A nanobody against a bacterial UPF0033 protein

The target was a bacterial UPF0033 domain-containing protein.

Target sequence: MVWNSDSHYSNTSSGNNATGHDLECDLRGLRCPMNWVRAKVWLETLPAGSVVRLRLDDARGARELPRAAEAEGYAVLDVVHDAKANEWQILLEK

Starting nanobody: QVQLVESGGGLAQAGGSLRLSCAASGRTLDRYIMAWFRQPPGKEREFVAAGVWSRDLTYYADSVKGRFTISRDNAKNTVYLQMNSLKPEDTAVYYCAADDLPRQRPRNGIEYWGQGTQVTVSS

Here is the predicted structure of the unmutated complex.
Amino acid sequence: MVWNSDSHYSNTSSGNNATGHDLECDLRGLRCPMNWVRAKVWLETLPAGSVVRLRLDDARGARELPRAAEAEGYAVLDVVHDAKANEWQILLEK
Amino acid sequence: QVQLVESGGGLAQAGGSLRLSCAASGRTLDRYIMAWFRQPPGKEREFVAAGVWSRDLTYYADSVKGRFTISRDNAKNTVYLQMNSLKPEDTAVYYCAADDLPRQRPRNGIEYWGQGTQVTVSS
Repeated sequence: MVWNSDSHYSNTSSGNNATGHDLECDLRGLRCPMNWVRAKVWLETLPAGSVVRLRLDDARGARELPRAAEAEGYAVLDVVHDAKANEWQILLEK
Repeated sequence: QVQLVESGGGLAQAGGSLRLSCAASGRTLDRYIMAWFRQPPGKEREFVAAGVWSRDLTYYADSVKGRFTISRDNAKNTVYLQMNSLKPEDTAVYYCAADDLPRQRPRNGIEYWGQGTQVTVSS
């Protein structure tokens, strides 16, 4: 799945292999390590090769979660700070 | 909806053990991440342990690794926290929490919490 400009999930113009709900996990309101625990449980329900987006509002989580994901074999494709929404978004491939 | 009730707290001496229970009603625990948090006196609530109900996925705070064990009893719809080698620093109100993964909601954090049970560890 490829992103362009401002479209993120349900509004993407391309993404048709995936639904917005199934491929995004909302981790806002959680601090480390619960943000990673929720993400990991959800990722384990998905097929290999899934490209997914994690939404965080915890700066420590935004720094640590990509490392935890890489240590477990996920590819970190991007980390974006969306200042308007006051959140970080992490793109992973399982 | 799920309702959570903790029990098993009390007074322990340093080096002692306690076992906390979190009984759930209203729904089975199959789809929740179950977690224990604690709030020490004058401090913010902090993570202790988590487990995935259907799998052997567990996480522990560094301060409790090797001393605390989270476990489950499906027949009783109950989660446990076995606390060994207790330290005065473990003194806190302990909370059970359930994270309803299939019904994720933006900015909600963890929706379901018990009332808490006091654990006091004397030196």

Nothing was measured in a laboratory: every structure and every effect described here was a computer prediction.

The first trial made the change Ala35→Ser in the binder's CDR1, where the alanine grazed the target's Met34. Computed binding went down. Serine made the same faint contact, but the pose shifted and binder Gly109 lost its backbone hydrogen bond to target Arg38. A hydroxyl may have been a poor neighbour for the nonpolar methionine.

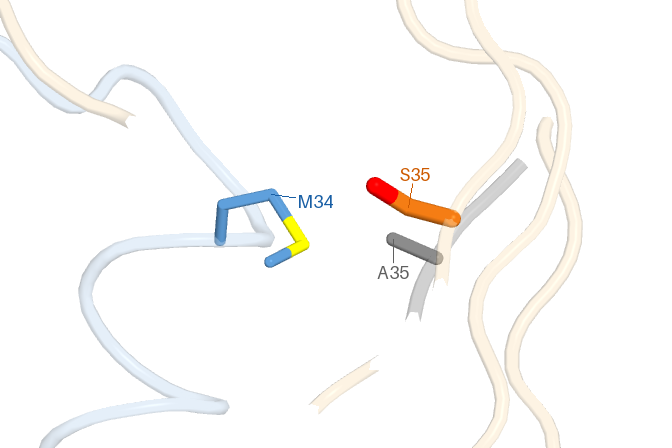
Ala35→Ser beside target Met34, with the old side chain in gray, the new one in orange and the target in blue. Throughout, dashed lines are the polar contacts of just the one model drawn; only those that persist from model to model count as bonds in the text.

The second trial returned to the starting design for Tyr59→Ile in CDR2, where the tyrosine lay against target Val37. Predicted binding was about the same. Isoleucine touched target Pro33 as well as Val37, and the binder resettled, gaining some contacts and losing others. The aromatic ring seemed dispensable, but the change was not kept.

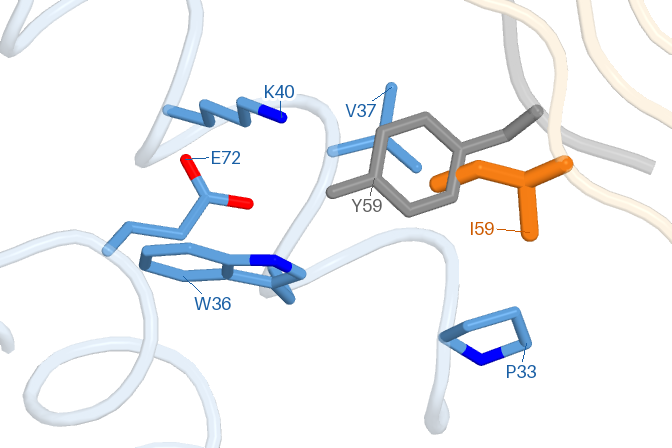
Tyr59→Ile with target Pro33, Trp36, Val37, Lys40 and Glu72.

Val52→Leu lengthened a CDR2 side chain that rested on Val41, in a target helix. It was predicted to impair binding and was dropped. Leucine still met Val41, so the contacts did not explain the loss, although the more compact valine may have fitted better.

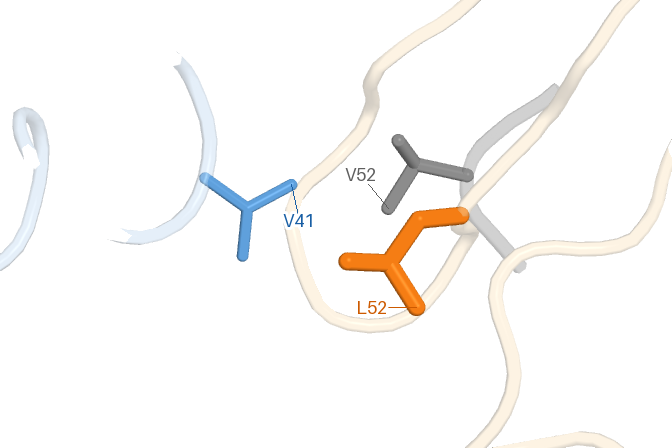
Val52→Leu beside target Val41.

The fourth trial paired Tyr59→Phe, at the contact with target Val37, with Gly109→Leu in CDR3, where the glycine backbone hydrogen-bonded to target Arg38. The predicted effect was negative. Phenylalanine lay against target Val37 and Lys40, while leucine lost the hydrogen bond and only brushed Arg38. The loop may have needed glycine's flexibility, but neither change was tested alone.

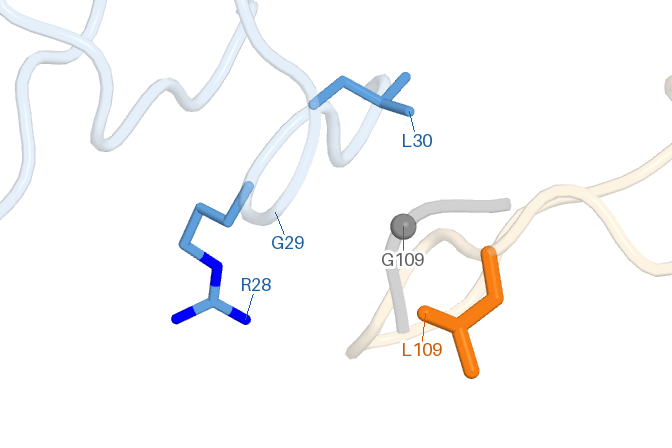
Gly109→Leu near target Arg28, Gly29 and Leu30.

Asp99→Pro and Leu101→Met were then made together in CDR3. The aspartate had formed a salt bridge with target Arg38, and the leucine had nestled against target Arg38, Val41 and Trp42. Computed binding went down sharply. The variant could not be placed reliably on the target, leaving its contacts unknown. Loss of the charge, a backbone constrained by proline and a poorer fit of methionine were all possible causes.

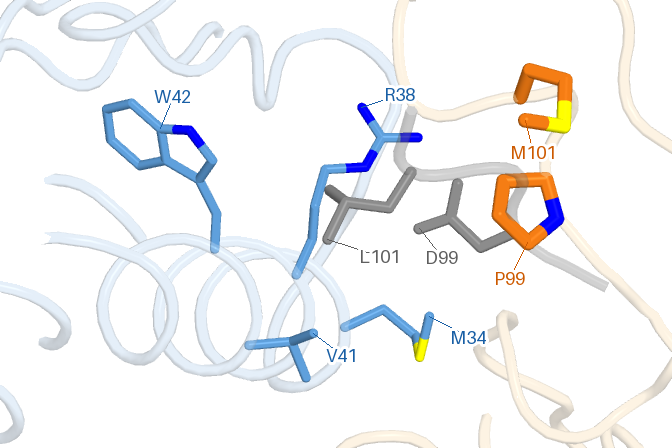
Asp99→Pro and Leu101→Met laid onto the earlier design's pose, with target Met34, Arg38, Val41 and Trp42.

The sixth trial combined Arg107→Pro and Gly109→Tyr in CDR3. The arginine's backbone had bonded to target Asp26, with its charge close to the similarly charged target Arg28, and the glycine's backbone had bonded to target Arg38. The pair was expected to reduce affinity. In a shifted pose, both new residues made backbone hydrogen bonds to Arg38, while binder Arg55 and Asn108 met target Glu44 and Asp26, respectively. These contacts apparently did not repay the cost of altering the loop.

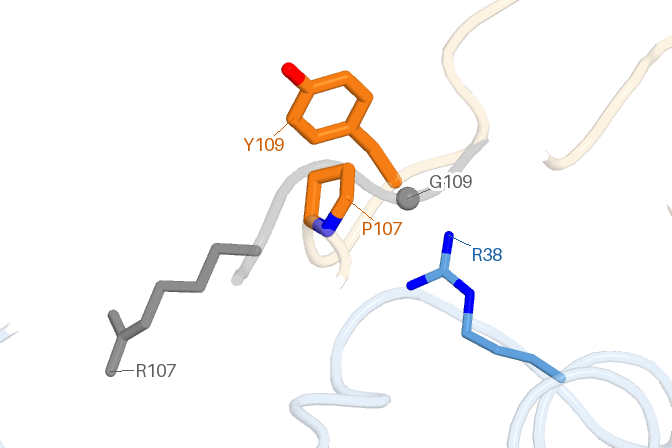
Arg107→Pro and Gly109→Tyr near target Arg38, with the old binder laid onto the new pose.

Asp99→Tyr, made alone, put an aromatic ring in place of the binder's salt-bridge partner for target Arg38. The variant was predicted to bind more weakly. Tyrosine settled against target Leu30 and Met34, the pose moved, and binder Ile110 lost its contact with Leu30. The new nonpolar contacts were probably worth less than a negative charge beside the arginine.

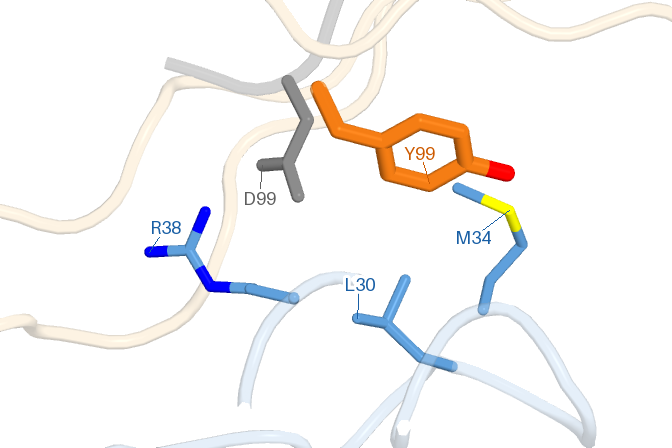
Asp99→Tyr with target Leu30, Met34 and Arg38.

The eighth trial repeated Asp99→Tyr and added Arg107→His, altering both the partner of target Arg38 and the residue near target Asp26 and Arg28. Relative to the starting design, still the best design so far, computed binding went down. Tyrosine again lay on target Leu30 and Met34, and histidine only skimmed Asp26 and Arg38. Any relief of repulsion from Arg28 seemed too small to offset the missing salt bridge and backbone bonds.

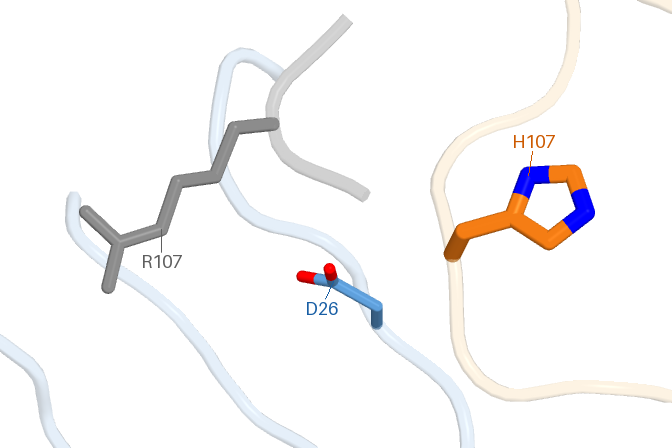
Arg107→His near target Asp26, with the old binder laid onto the new pose.

Leu57→Tyr changed a CDR2 residue that had only just reached Lys40 and Glu44 on the target's helical surface. The predicted effect was positive. Tyrosine pressed against both residues and hydrogen-bonded to Glu44. As the pose adjusted, binder Ala35 closed onto target Met34, and binder Arg103 replaced Gly109 as a backbone partner of target Arg38. The longer side chain probably spanned a gap, offering its ring to the nonpolar stems of the charged residues and its hydroxyl to the carboxylate. This variant became the best design so far.

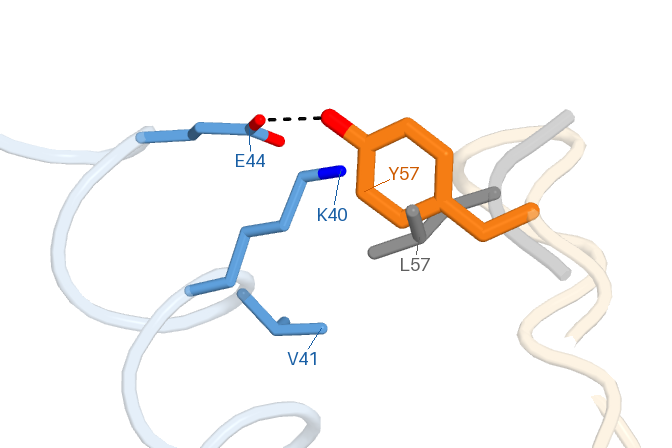
Leu57→Tyr with target Lys40, Val41 and Glu44.

On that background, Arg105→Tyr replaced a CDR3 residue that lay against target Asp26 in a salt bridge. The predicted effect was neutral, and the change was not kept. Tyrosine found no lasting partner, but the pose shifted and the backbone of binder Gly109 bonded to target Arg28 and Arg38. Such gains may have balanced the losses.

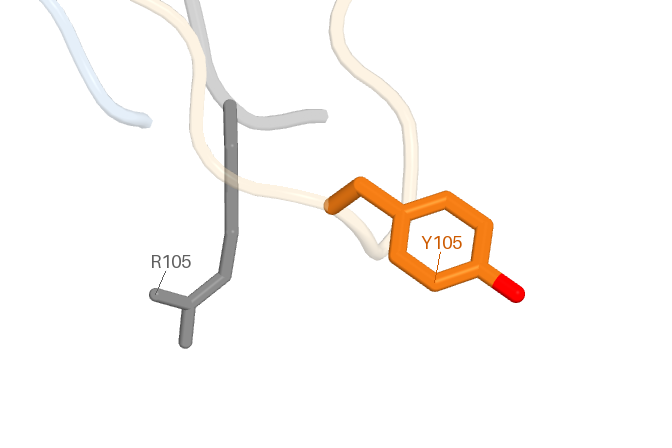
Arg105→Tyr, with the old binder laid onto the new pose and no target residue close enough to draw.

The eleventh trial joined Tyr57→Asp, at the contact with target Lys40 and Glu44, to Asp99→Ser, at the salt bridge with target Arg38. Together they were predicted to impair binding severely. The pose moved, the new aspartate held no stable contact, and serine merely grazed target Met34 and Arg38. Weakening separate anchors at once probably explained the size of the loss, though the share of each was unknown.

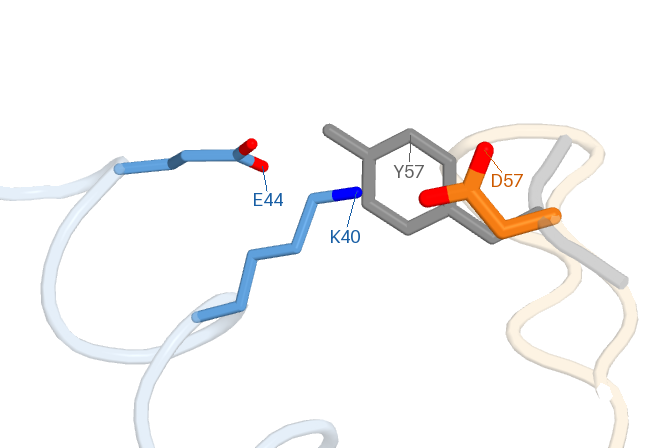
Tyr57→Asp with target Lys40 and Glu44.

Pro102→Ala and Pro106→Thr were next made in CDR3. Pro102 had no persistent contact with the target, whereas Pro106 rested on target Leu30. The changes were expected to enhance affinity. Alanine also lacked a partner, but threonine kept the Leu30 contact, reached target Arg38 and hydrogen-bonded to the backbone of target Asp26 and Arg28. Its hydroxyl offered a plausible explanation, although removing either proline might also have let the loop settle better. Both changes joined Tyr57 in the best design so far.

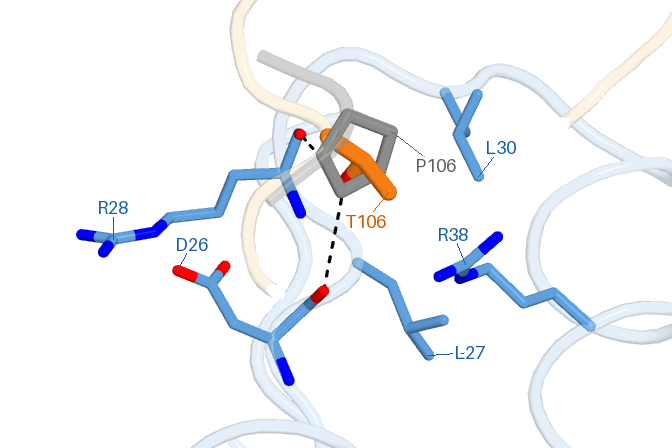
Pro106→Thr with target Asp26, Leu27, Arg28, Leu30 and Arg38.

The thirteenth trial made Thr28→Ser in CDR1, where threonine had no regular target partner, and Gln104→Glu in CDR3, where glutamine touched target Val2. Computed binding held level, and neither change was kept. Serine stayed out of contact, while glutamate left Val2 and brushed target Asp26. The contact near the target's amino terminus therefore seemed to matter little.

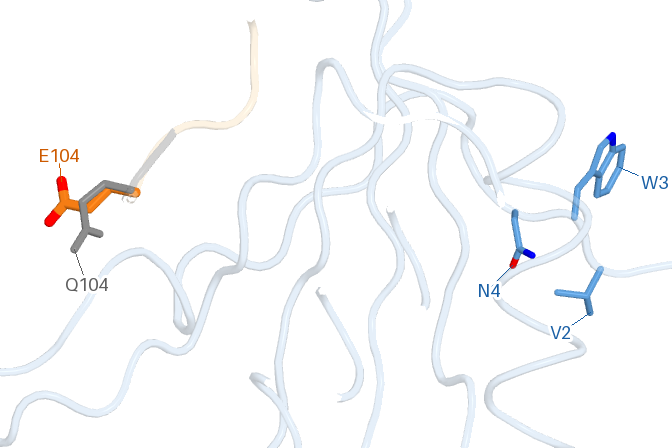
Gln104→Glu with target Val2, Trp3 and Asn4.

Asp56→Asn removed a charge from a CDR2 position that did not consistently touch the target. Expected affinity was essentially unchanged, and the aspartate was retained. Asparagine found no partner either, which suggested that this position contributed little despite adjoining binder Tyr57.

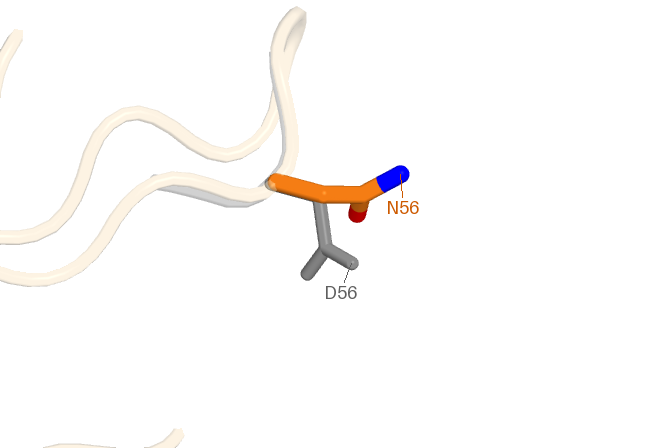
Asp56→Asn, with no target residue close enough to draw.

Ile33→Glu in CDR1 was tried with Arg107→Asp in CDR3. The isoleucine had sat against target Met34, Val37 and Arg38. The arginine had leaned on target Arg28, bonded to it backbone to backbone, with its charge near that residue and target Arg55. The variant was predicted to bind far more weakly, and no dependable pose emerged. Burying a carboxylate in a largely nonpolar patch was a likely penalty, but the charge reversal at position 107 could also have contributed.

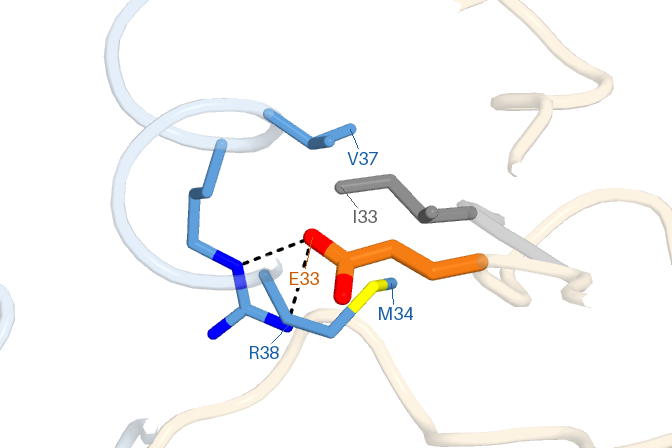
Ile33→Glu with target Met34, Val37 and Arg38.

Arg105→Asp reversed the charge of a CDR3 residue that, in the best design so far, no longer held a stable target contact. Computed binding stayed about where it was, and the change was set aside. Aspartate was also unengaged, which probably explained the tolerance. Binder Tyr57 lost its hydrogen bond to target Glu44, hinting that its value did not rest on that bond alone.

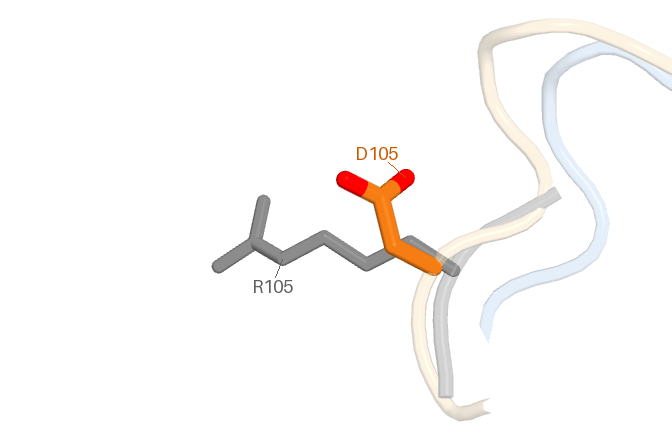
Arg105→Asp, with no target residue near enough to show.

The seventeenth trial combined Val52→Thr in CDR2 with Leu101→Ile in CDR3. Both original residues touched target Val41, and the leucine's backbone also bonded to target Trp3. The pair was expected to reduce affinity. Threonine scarcely reached Val41, while isoleucine kept that contact and bonded through its backbone to target Arg38 instead of Trp3. Binder Arg55 also lost a salt bridge with target Glu44. A polar group or altered branching may have disturbed the fit around Val41.

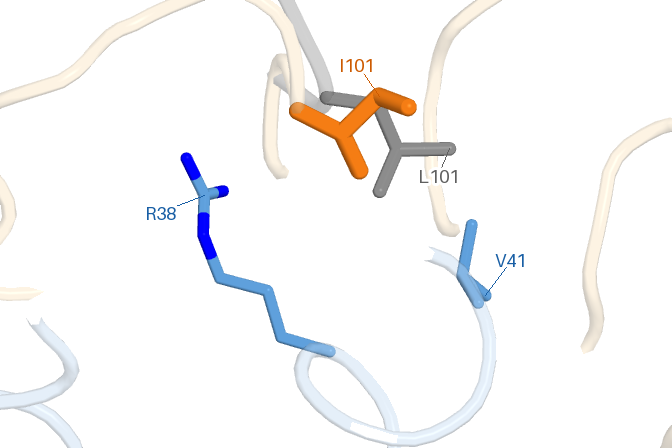
Leu101→Ile with target Arg38 and Val41.

Tyr59→Trp enlarged the CDR2 ring that lay on target Val37. The predicted effect was neutral, and tyrosine was retained. Tryptophan made the same contact, suggesting, as isoleucine had, that several bulky side chains could serve there.

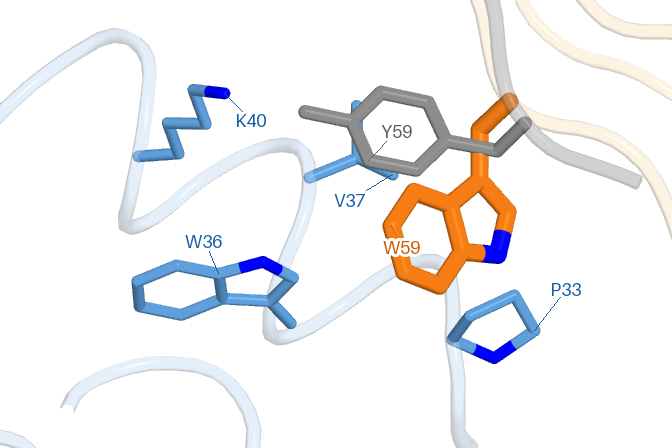
Tyr59→Trp with target Pro33, Trp36, Val37 and Lys40.

The best design overall came from the twelfth trial and carried Leu57→Tyr, Pro102→Ala and Pro106→Thr. It was predicted to bind far more tightly than the starting nanobody, with moderate confidence in the modelled interface.

Final nanobody: QVQLVESGGGLAQAGGSLRLSCAASGRTLDRYIMAWFRQPPGKEREFVAAGVWSRDYTYYADSVKGRFTISRDNAKNTVYLQMNSLKPEDTAVYYCAADDLARQRTRNGIEYWGQGTQVTVSS

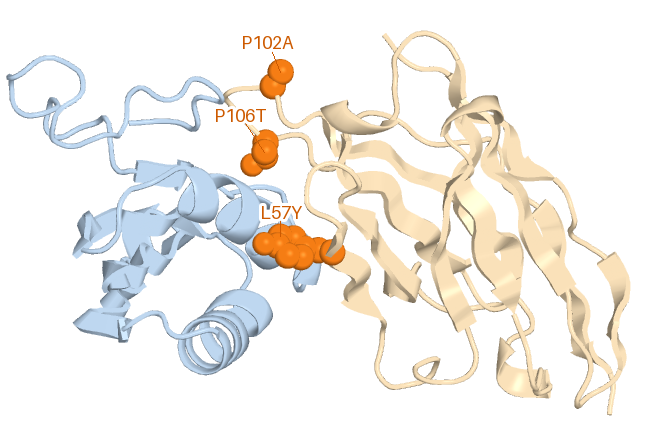
The whole final complex, with the target in pale blue, the binder in pale orange and the side chains that differ from the start as orange spheres.

The predictions favored a binder that covered the target's helical patch of Pro33, Met34, Val37 and Val41 with nonpolar side chains. Binder Ile33, Ala35, Phe47, Val52, Tyr59, Leu101 and Ile110 filled that role. Position 59 accepted isoleucine or tryptophan, whereas alanine at 35 and valine at 52 were the best of the residues tried. At the edge of the patch, the predictions favored tyrosine at binder position 57 to reach target Lys40 and Glu44, with binder Arg55 also pairing with that glutamate.

In CDR3, they favored a negative charge at position 99 facing target Arg38, supported by backbone hydrogen bonds from the loop. They also favored threonine at 106, within reach of the target backbone at Asp26 and Arg28, together with alanine at 102. Binder positions 28, 56, 104 and 105 tolerated the changes tried without benefiting from them. The changes to avoid were removing the charge of Asp99, putting polar groups against the nonpolar patch and lengthening Val52. On the evidence of paired changes only, bulky replacements for Gly109 and an aspartate at 57 were also disfavored.